# An antibody Fv against an excisionase-family protein

Target sequence: MPIKSPFLNVKETAEYLNIPLSRAAWAVGGIKFPAIQFGSHWRIHKEKLDEWVKENPAFLAELRAPLRGREQHGD

Starting Fv: VH: QVQLKESGPGLVAPSQSLSITCTVSGFSLTRSGVSWIRQPPGKGLEWLGVISPIDITLYNSAFLSRLSISKDNSKSQVFLKMNSLQTDDTAIYYCVRYEEDAGAVWGAGTTVTVSS VL: DVLMTQTPLSLPVSLGDQASISCRSSQSLLESDGDNQLEWYLQKPGQSPQLLIYKASNRASGVPDRFSGSGSGTDFTLKINRVEAEDLGLYYCFQTKTDSATFGGGTKLEIK

In silico complex, binder last:
């Protein structure tokens, strides 16, 4: 019987955080984001993502903010 | 340049534990994950597991009960530990750094022989 | 666990032949984002494996266009249009759809 994965993909992460897909795709490569590169795809650990949200409210707010001109996110 | 180098015990007796160290250079373990893959003599590749920059791990389900992967970012080292070795654990063990869409960089491998 | 079945086990060819290698998975590798979580690797004699194809059909950087990948879901094919001597070796498919990634059993491409 398959065990439900503790990981999300990038699309599921965007839905979970209520942010645009493009911003989730950018964020998963960021330092300290609770993701793992697995082949050519990303896996996001759900429990650690819940912890990350608690520890990074300002960064999450930036992911939800309207894009301001040529502003770049990350790093 | 990116490099990975495995260092292991060579010969190990059955029922003992295996410890292999992967020393990396040219990249930071705080930004890139490292995978472990082995190849038994004359056989195909077998994925063992991976550790992410923030210590998230995934393991091959066949090894979940006896395998652990850890690292020390300050020493640029990743560790593979495997318990309860048997003779069919004889293999070349590789550490591998994944690159997005461009493939992977592999270490040269270290041979581990499990024999009495 | 996802079982990856490669056929054939050994594929003898003459240089210049077209070669075709099959990989079948015990469950769909198609992710909810529309990408297949399937890669193809070549291990040349005495070398570490190198990536040829990712997401079932995309050639990795520096891979000649005589290599092509196709398929979706559970059935995947690697084709080599005109086999060259440098193409000889062991070919593996590799899935990352589940938390326990698995390689196929390998296909040896060799001279008749």
């Amino acid at each position: 019987m398959p065990i439900k994965s503790p990981f999300l993909n990038v699309k599921e992460t965007a839905e979970y955080l209520n942010i645009p897909l493009s911003r989730a795709a950018w964020a998963v490569g960021g330092i300290k984001f609770p993701a793992i590169q697995f082949g050519s795809h990303w896996r996001i650990h759900k429990e650690k993502l819940d912890e990350w949200v608690k520890e990074n409210p300002a960064f999450l707010a930036e992911l939800r903010a309207p894009l301001r001109g040529r502003e770049q996110h990350g790093d | 340049q990116v490099q990975l180098k495995e260092s292991g015990p060579g010969l190990v007796a059955p029922s003992q534990s295996l410890s292999i160290t992967c020393t990396v250079s040219g990249f930071s373990l705080t930004r890139s994950g490292v995978s472990w893959i082995r190849q038994p003599p004359g056989k195909g590749l077998e994925w063992l597991g991976v550790i992410s920059p923030i210590d998230i791990t995934l393991y091959n389900s066949a090894f979940l009960s006896r395998l652990s992967i850890s690292k020390d970012n300050s020493k640029s080292q990743v560790f593979l530990k495997m318990n309860s070795l048997q003779t069919d654990d004889t293999a070349i063990y590789y550490c591998v750094r994944y690159e997005e869409d461009a493939g992977a960089v592999w270490g040269a491998g270290t041979t581990v022989t499990v024999s009495s | 666990d996802v079982l990856m079945t490669q056929t054939p086990l050994s594929l003898p060819v003459s240089l210049g032949d077209q070669a075709s290698i099959s990989c079948r998975s015990s469950q769909s590798l198609l992710e909810s984002d529309g990408d297949n979580q399937l890669e193809w690797y070549l291990q040349k004699p005495g070398q570490s494996p190198q990536l040829l194809i990712y997401k079932a059909s995309n050639r990795a950087s520096g891979v000649p266009d005589r290599f092509s990948g196709s398929g979706s879901g559970t059935d995947f094919t690697l084709k080599i249009n005109r086999v060259e001597a440098e193409d000889l070796g062991l070919y593996y498919c590799f899935q990352t759809k589940t938390d326990s990634a698995t390689f196929g059993g390998g296909t040896k491409l060799e001279i008749k």

The target is an excisionase-family DNA-binding protein from Pelosinus propionicus. The site centres on two strands, Ala35–Phe38 and His41–Arg43, and the turn between them, with Ser5–Glu12, Gly29–Pro34, His45 and Lys48 nearby.

Every structure and binding outcome here is a computed prediction, not a measurement. Antibody residues are marked VH or VL and numbered sequentially along each chain; unmarked residues belong to the target.

## 1. VH Glu100 to Asn

VH Glu100, in CDR-H3, has no lasting contact with the target. The Asn mutant scores level with the starting design, which is retained. The new amide hydrogen-bonds to Gln37, but an exposed bond may only replace one made with water.

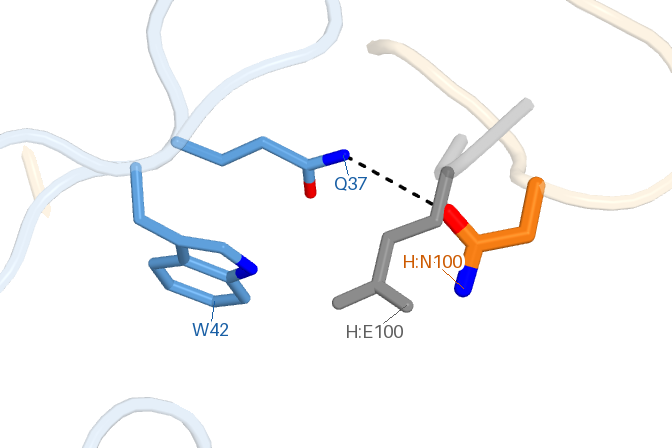
VH Glu100 to Asn near Gln37 and Trp42, with the old side chain gray, the new one orange and target residues blue. Dashes in these pictures mark polar contacts in a single prediction; the text counts only contacts that most of the models share.

## 2. VH Leu58 to Tyr; VL Glu31 to Gln

VH Leu58, in CDR-H2, rests against Phe7 and Phe38. VL Glu31, in CDR-L1, hydrogen-bonds to Asn9 and lies near the similarly charged Glu12. By the model, this mutant is far less likely to bind, and it has no reliable placement. Tyr may crowd the phenylalanines, or the lost charge may matter despite the nearby repulsion.

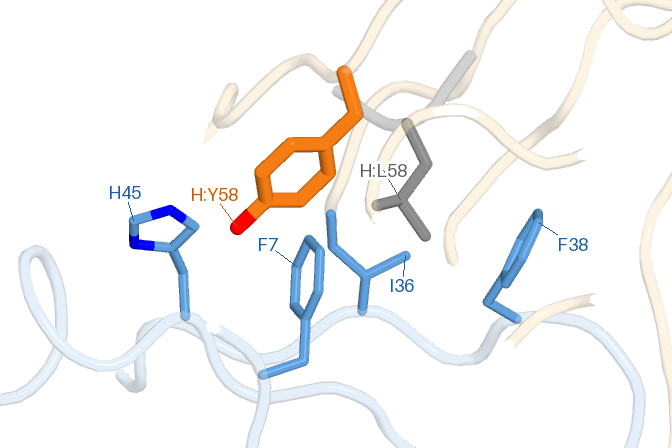
VH Leu58 to Tyr beside Phe7, Ile36 and Phe38.

## 3. VH Tyr98 to Ser; VL Glu31 to Arg

VH Tyr98, in CDR-H3, grazes Gln37, while VL Glu31 engages Asn9. The mutant scores far below the starting design, and its position is uncertain. Ser removes a ring that may support the loop, and Arg brings positive charge near Arg43. Either could be costly.

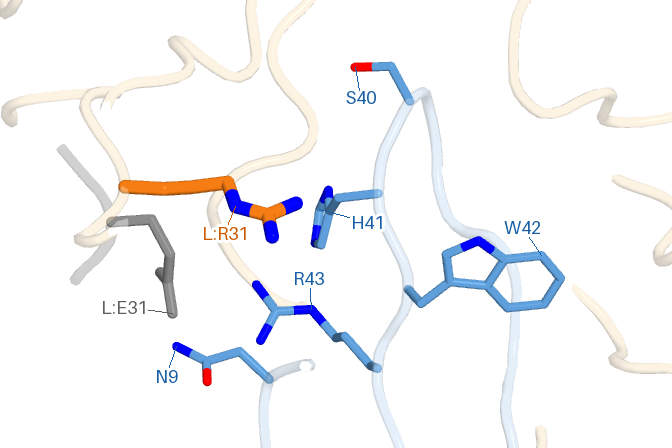
VL Glu31 to Arg with Asn9, His41 and Arg43.

## 4. VL Glu39 to Tyr; VL Ala101 to Met

VL Glu39 touches Gly39 and hydrogen-bonds to the Ser40 backbone; VL Ala101, in CDR-L3, meets Phe38. Binding becomes much less likely, by the model, which finds no dependable arrangement. Both replacements are larger, so the target's turn may no longer fit.

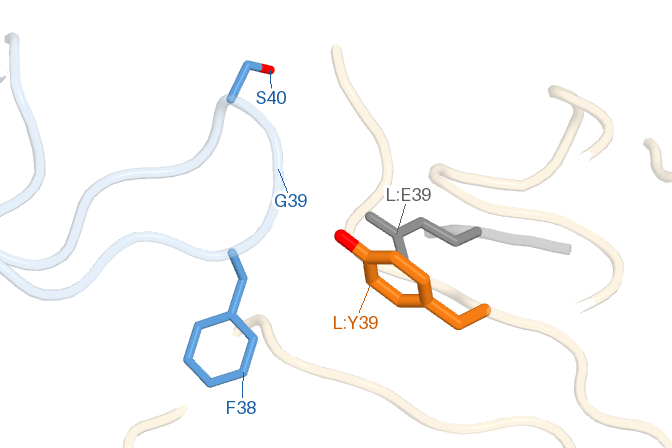
VL Glu39 to Tyr beside Phe38, Gly39 and Ser40.

## 5. VH Ile51 to Val; VL Ser32 to His; VL Asp99 to Ile

VH Ile51 brushes Ile36, and VL Ser32 hydrogen-bonds to Asn9. VL Asp99, in CDR-L3, bonds to Ser5 and leans on Phe7. Together the mutations score far below the start and leave the complex poorly defined. Disrupted hydrogen bonding is a plausible cause, since Ile cannot replace a carboxylate and His is much bulkier than Ser.

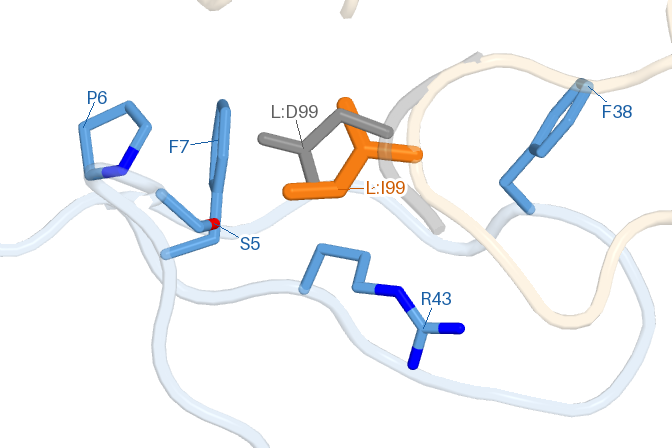
VL Asp99 to Ile near Ser5, Phe7 and Arg43.

## 6. VH Val50 to Thr; VH Ile56 to Lys

In CDR-H2, VH Val50 contacts Ile36 and Phe38, while VH Ile56 nestles among Phe7, Pro34, His45 and Lys48. The model rates this mutant far less likely to bind and cannot place it reliably. Both mutations bring polar groups to a largely hydrophobic patch, and the new Lys may also repel Lys48.

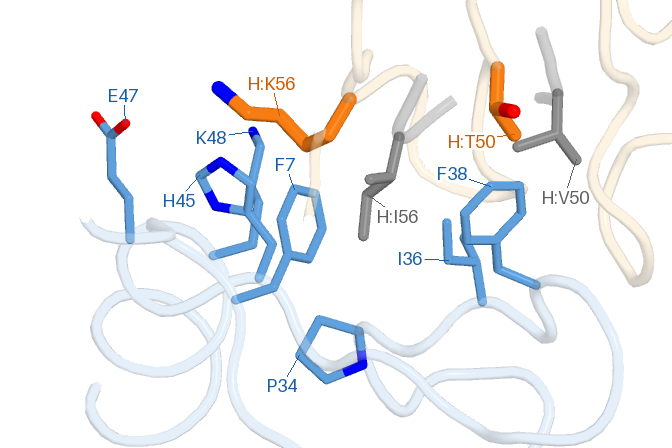
VH Val50 to Thr and VH Ile56 to Lys with Phe7, Ile36, Phe38 and Lys48.

## 7. VH Ile56 to Pro; VH Leu58 to Arg

These residues share Phe7, with VH Ile56 also reaching Pro34 and VH Leu58 reaching Phe38. The mutant scores well below the starting design, with no trustworthy complex. Pro could distort the backbone, and Arg would be costly to bury between aromatic rings.

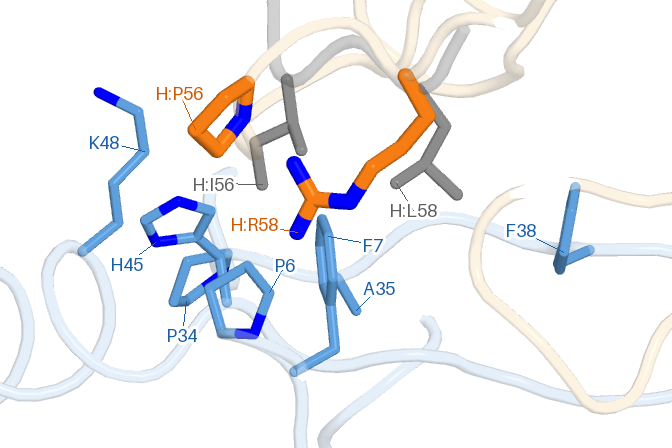
VH Ile56 to Pro and VH Leu58 to Arg, overlaid on the earlier design's pose, near Phe7, Pro34 and Phe38.

## 8. VH Ile56 to Met; VL Asp99 to Val

VH Ile56 and VL Asp99 both touch Phe7, and the latter also bonds to Ser5. Here the model makes binding far less likely and settles on no clear orientation. Met stays hydrophobic but lacks the branched shape of Ile, while Val cannot keep the Ser5 bond. Their effects cannot be separated.

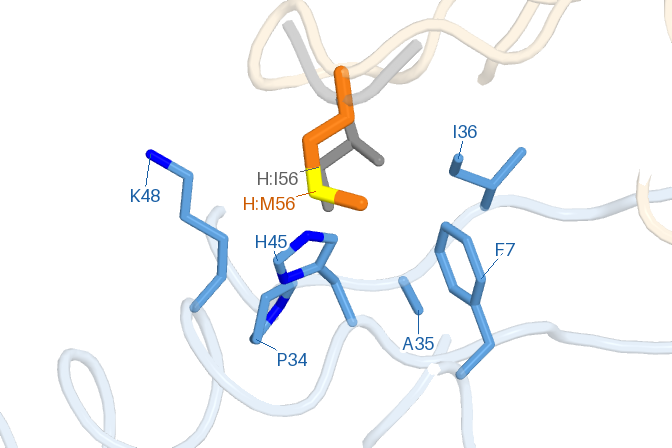
VH Ile56 to Met among Phe7, Pro34, His45 and Lys48.

## 9. VH Thr57 to Leu; VL Gln37 to Lys; VL Lys97 to Ile

VH Thr57 skims Phe7, VL Gln37 hydrogen-bonds to His41, and VL Lys97 bonds to Arg43 through its backbone. This mutant scores above the start and becomes the best design so far, carrying all three mutations forward.

VH Leu57 has no persistent target contact, VL Lys37 lies against His41 without the hydrogen bond, and VL Ile97 keeps the backbone bond. These contacts do not explain the gain, though removing a positive charge near Arg43 may help.

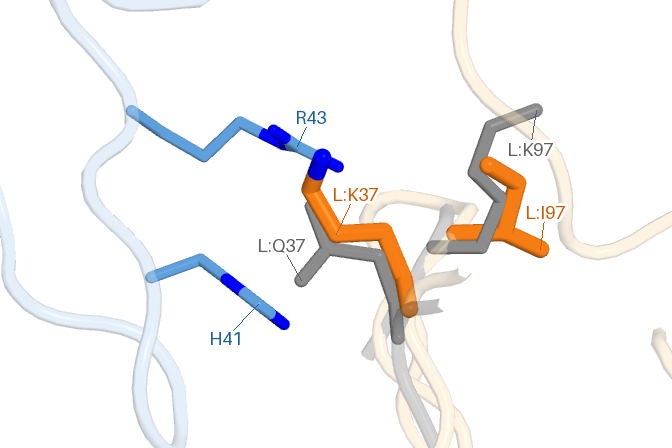
VL Gln37 to Lys and VL Lys97 to Ile with His41 and Arg43.

## 10. VH Ser52 to Phe; VH Tyr98 to Phe

VH Ser52 sits against Ile36, and VH Tyr98 now contacts Gln37 and Gly39. The mutant scores below the best design so far. VH Phe52 still meets Ile36, but VH Phe98 keeps only Gly39. Nearby, VH Val50 loses Ile36, VH Ile56 loses Pro34, and VH Ile54 trades Lys32 for Ile36 and Lys48. The added ring may be displacing CDR-H2, although the missing hydroxyl could also count.

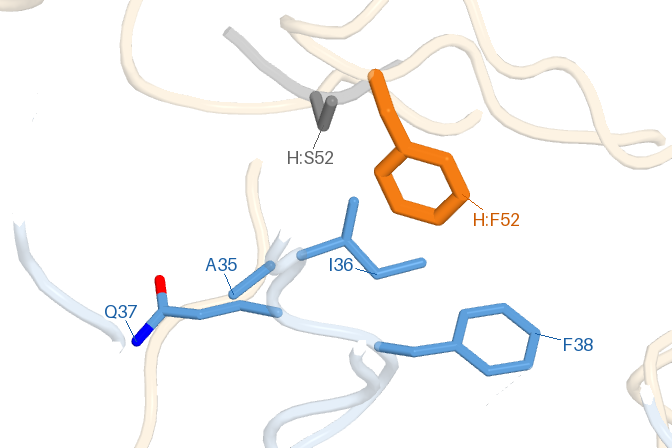
VH Ser52 to Phe beside Ala35, Ile36 and Phe38.

## 11. VH Arg31 to Leu; VH Ile51 to Phe; VH Tyr59 to Trp

VH Arg31, in CDR-H1, lies against Ile31; VH Ile51 brushes Ile36; VH Tyr59 has no regular partner on the target. The mutant scores on a par with the best design so far and is not adopted. Each replacement repeats its predecessor's contact or lack of one, suggesting that these positions have some latitude.

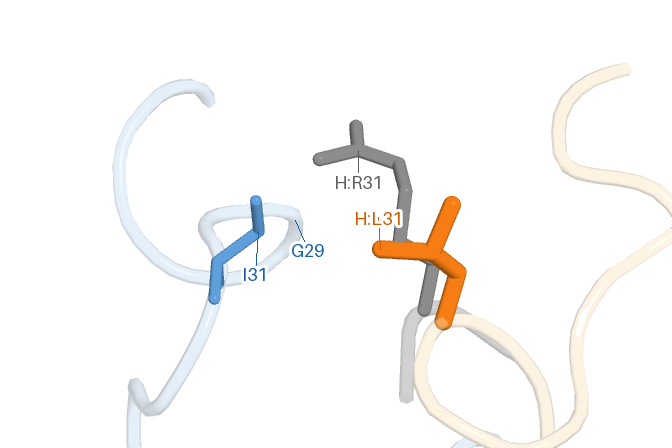
VH Arg31 to Leu near Gly29 and Ile31.

## 12. VH Leu57 to Asp; VH Glu100 to Arg; VL Lys37 to His

VH Leu57 does not engage the target, VH Glu100 now touches Trp42, and VL Lys37 rests on His41. By the model, this combination is less likely to bind than the best design so far.

VH Asp57 remains out of contact, VH Arg100 reaches Gly29 and makes a backbone hydrogen bond with Gln37, and VL His37 bonds to His41. Elsewhere, VL Asp99 gains a salt bridge to Arg43, VH Val50 gains Phe38, and VH Ile54 moves from Lys32 to Lys48, while VH Ile56 loses Pro34. The extra polar bonds may not compensate for a shifted CDR-H2.

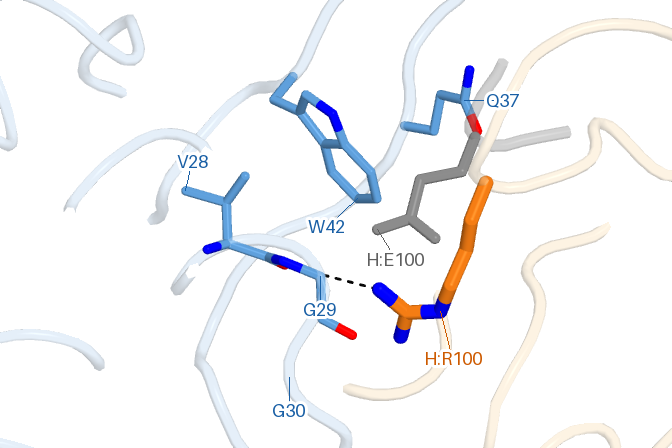
VH Glu100 to Arg with Gly29, Gln37 and Trp42.

## 13. VH Ser52 to Tyr; VL Thr96 to Val

VH Ser52 contacts Ile36. VL Thr96, in CDR-L3, touches Phe38 and bonds through its backbone to Arg43. The mutant falls far below the best design so far and lacks a credible placement. A ring at VH position 52 may again be too large, while Val preserves the shape of Thr but removes a hydroxyl near His41.

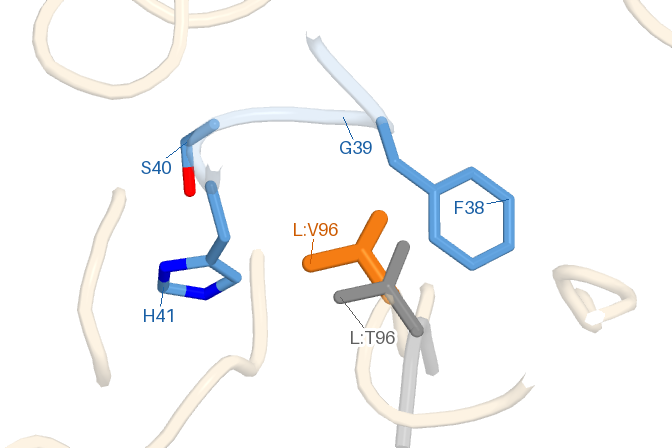
VL Thr96 to Val, overlaid on the earlier design's pose, beside Phe38, Ser40 and His41.

## 14. VH Ile51 to Trp; VH Tyr98 to Thr; VL Glu31 to Met

VH Ile51 grazes Ile36, and VH Tyr98 covers Gln37 and Gly39. VL Glu31 now forms a salt bridge with Arg43 besides bonding to Asn9. The model finds binding much less likely and the geometry uncertain. Met can make neither polar interaction, a loss of charge shared with the earlier Gln and Arg mutants. The missing Tyr ring or bulky Trp may also contribute.

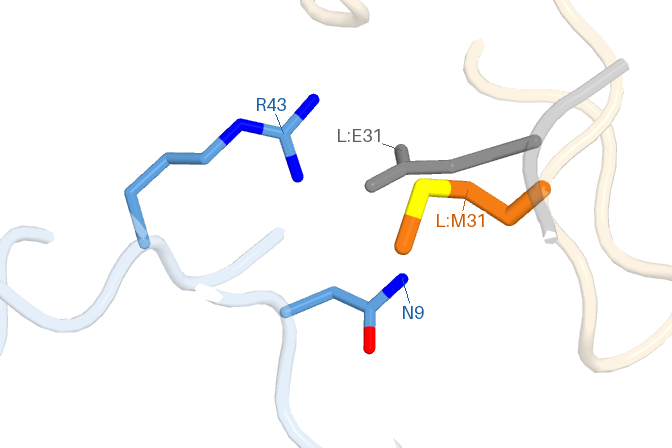
VL Glu31 to Met, overlaid on the earlier design's pose, with Asn9 and Arg43.

## 15. VH Ile56 to Tyr; VH Tyr98 to Leu; VH Glu99 to Arg

The contacts of VH Ile56 now include Ile36. VH Tyr98 meets Gln37 and Gly39, and VH Glu99 lightly touches Gln37. This mutant scores far below the best design so far, with no well-defined complex. Tyr may overfill the Ile56 niche, while the other mutations alter both shape and charge in CDR-H3.

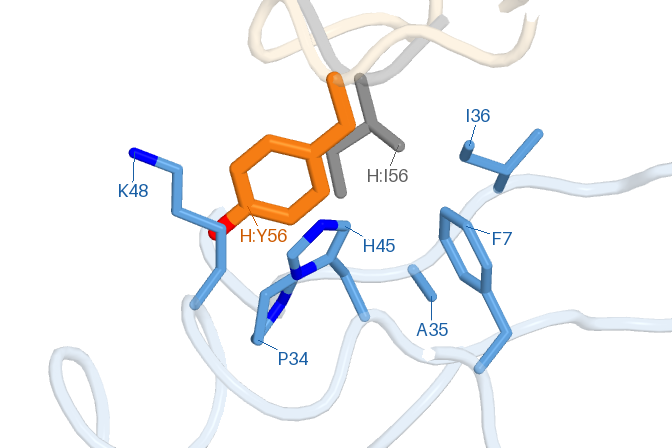
VH Ile56 to Tyr among Phe7, Pro34, Ile36 and His45.

## 16. VH Ile56 to His; VH Leu57 to Gly; VH Leu58 to Ile

VH Ile56 fills its niche beside Phe7 and Pro34, VH Leu57 makes no lasting target contact, and VH Leu58 touches Phe7, Ile36 and Phe38. Relative to the best design so far, the model judges binding less likely. VH Ile58 keeps those partners and VH Val50 gains Phe38, but VH His56 retains only Phe7 and His45. A poorly filled niche is a likely cause, and Gly may loosen the backbone.

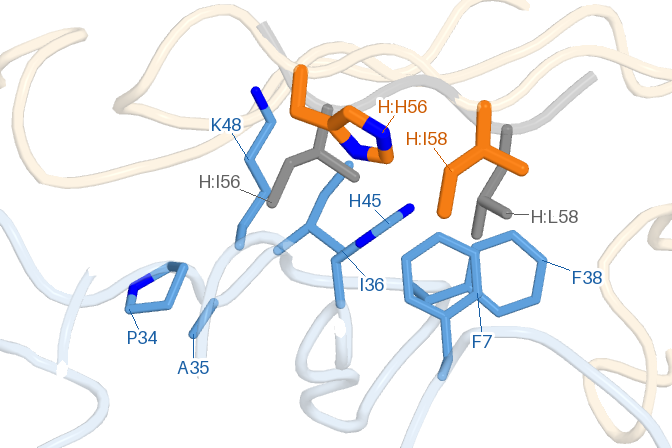
VH Ile56 to His and VH Leu58 to Ile with Phe7, Pro34, Phe38 and His45.

## 17. VH Thr30 to Asn; VH Ser32 to Phe

Neither CDR-H1 residue consistently touches the target. The mutant scores above the best design so far and replaces it, with both mutations kept. VH Asn30 remains out of contact, VH Phe32 only brushes Gln37, and VH Ile56 loses Ile36. The contacts offer little explanation; the benefit could lie in the loop's own shape.

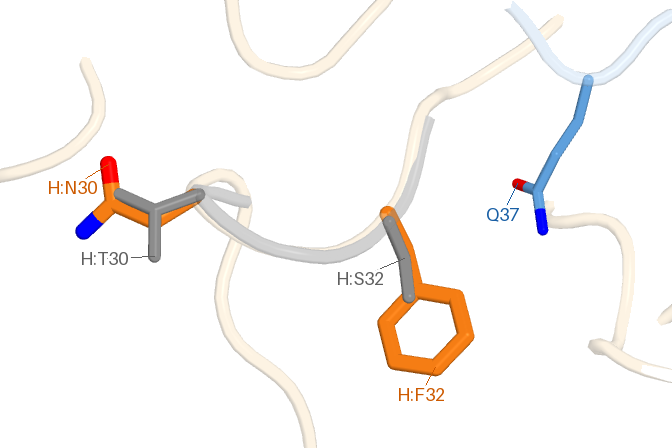
VH Thr30 to Asn and VH Ser32 to Phe with Gln37.

## 18. VH Leu58 to Val

VH Leu58 lies against Phe7, Ile36 and Phe38. With Val, the design is more likely to bind, by the model, and becomes the best design so far.

VH Val58 keeps both phenylalanines and gives up Ile36, which VH Ile56 regains. VH Arg31 adds a hydrogen bond to the Gly29 backbone. On the light chain, VL Glu39, VL Tyr54 and VL Ala101 lose contact with Gly39, Ser40 and Phe38, respectively. This mutation alone accounts for the gain, perhaps because a shorter hydrophobic side chain lets CDR-H2 seat more comfortably.

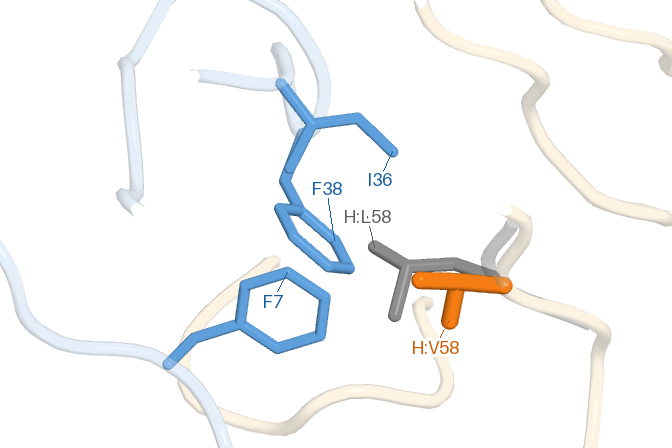
VH Leu58 to Val beside Phe7, Ile36 and Phe38.

## The resulting design

Mutant 18 is the best overall, scoring far above the start with a confidently predicted interface. It carries VH Asn30, VH Phe32, VH Leu57, VH Val58, VL Lys37 and VL Ile97.

Final Fv: VH: QVQLKESGPGLVAPSQSLSITCTVSGFSLNRFGVSWIRQPPGKGLEWLGVISPIDILVYNSAFLSRLSISKDNSKSQVFLKMNSLQTDDTAIYYCVRYEEDAGAVWGAGTTVTVSS VL: DVLMTQTPLSLPVSLGDQASISCRSSQSLLESDGDNKLEWYLQKPGQSPQLLIYKASNRASGVPDRFSGSGSGTDFTLKINRVEAEDLGLYYCFQTITDSATFGGGTKLEIK

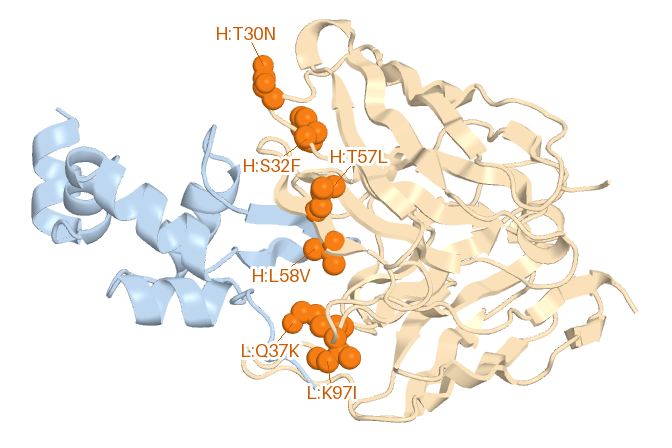
The whole final complex, with the target pale blue, the Fv pale orange and side chains that differ from the start as orange spheres.

## What this target wants from a binder

The predictions favor compact aliphatic side chains against Phe7, Pro34, Ile36 and Phe38. VH Val50, VH Ile54, VH Ile56 and VH Val58 supply them, alongside a small VH Ser52. Only the preference for Val over Leu at VH position 58 is isolated; the others are inferred from contacts and combined mutations.

On the polar side, the predictions favor acidic VL Glu31 and VL Asp99, which both pair with Arg43 and bond to Asn9 and Ser5, respectively. The backbone of VL residues 96–98 also holds Arg43, while VL Ser32 bonds to Asn9 and Glu12. Around the target's turn, VL Thr96 bonds to His41, VL Glu39 bonds to Ser40, and VH Tyr98 covers Gly39.

The predictions argue against rings at VH position 52, bulk or charge at VH positions 56 and 58, and replacing VH Tyr98 or the acids that flank Arg43. They also caution against judging a mutation by its new hydrogen bonds, which here accompany level and lower outcomes as well as a higher one.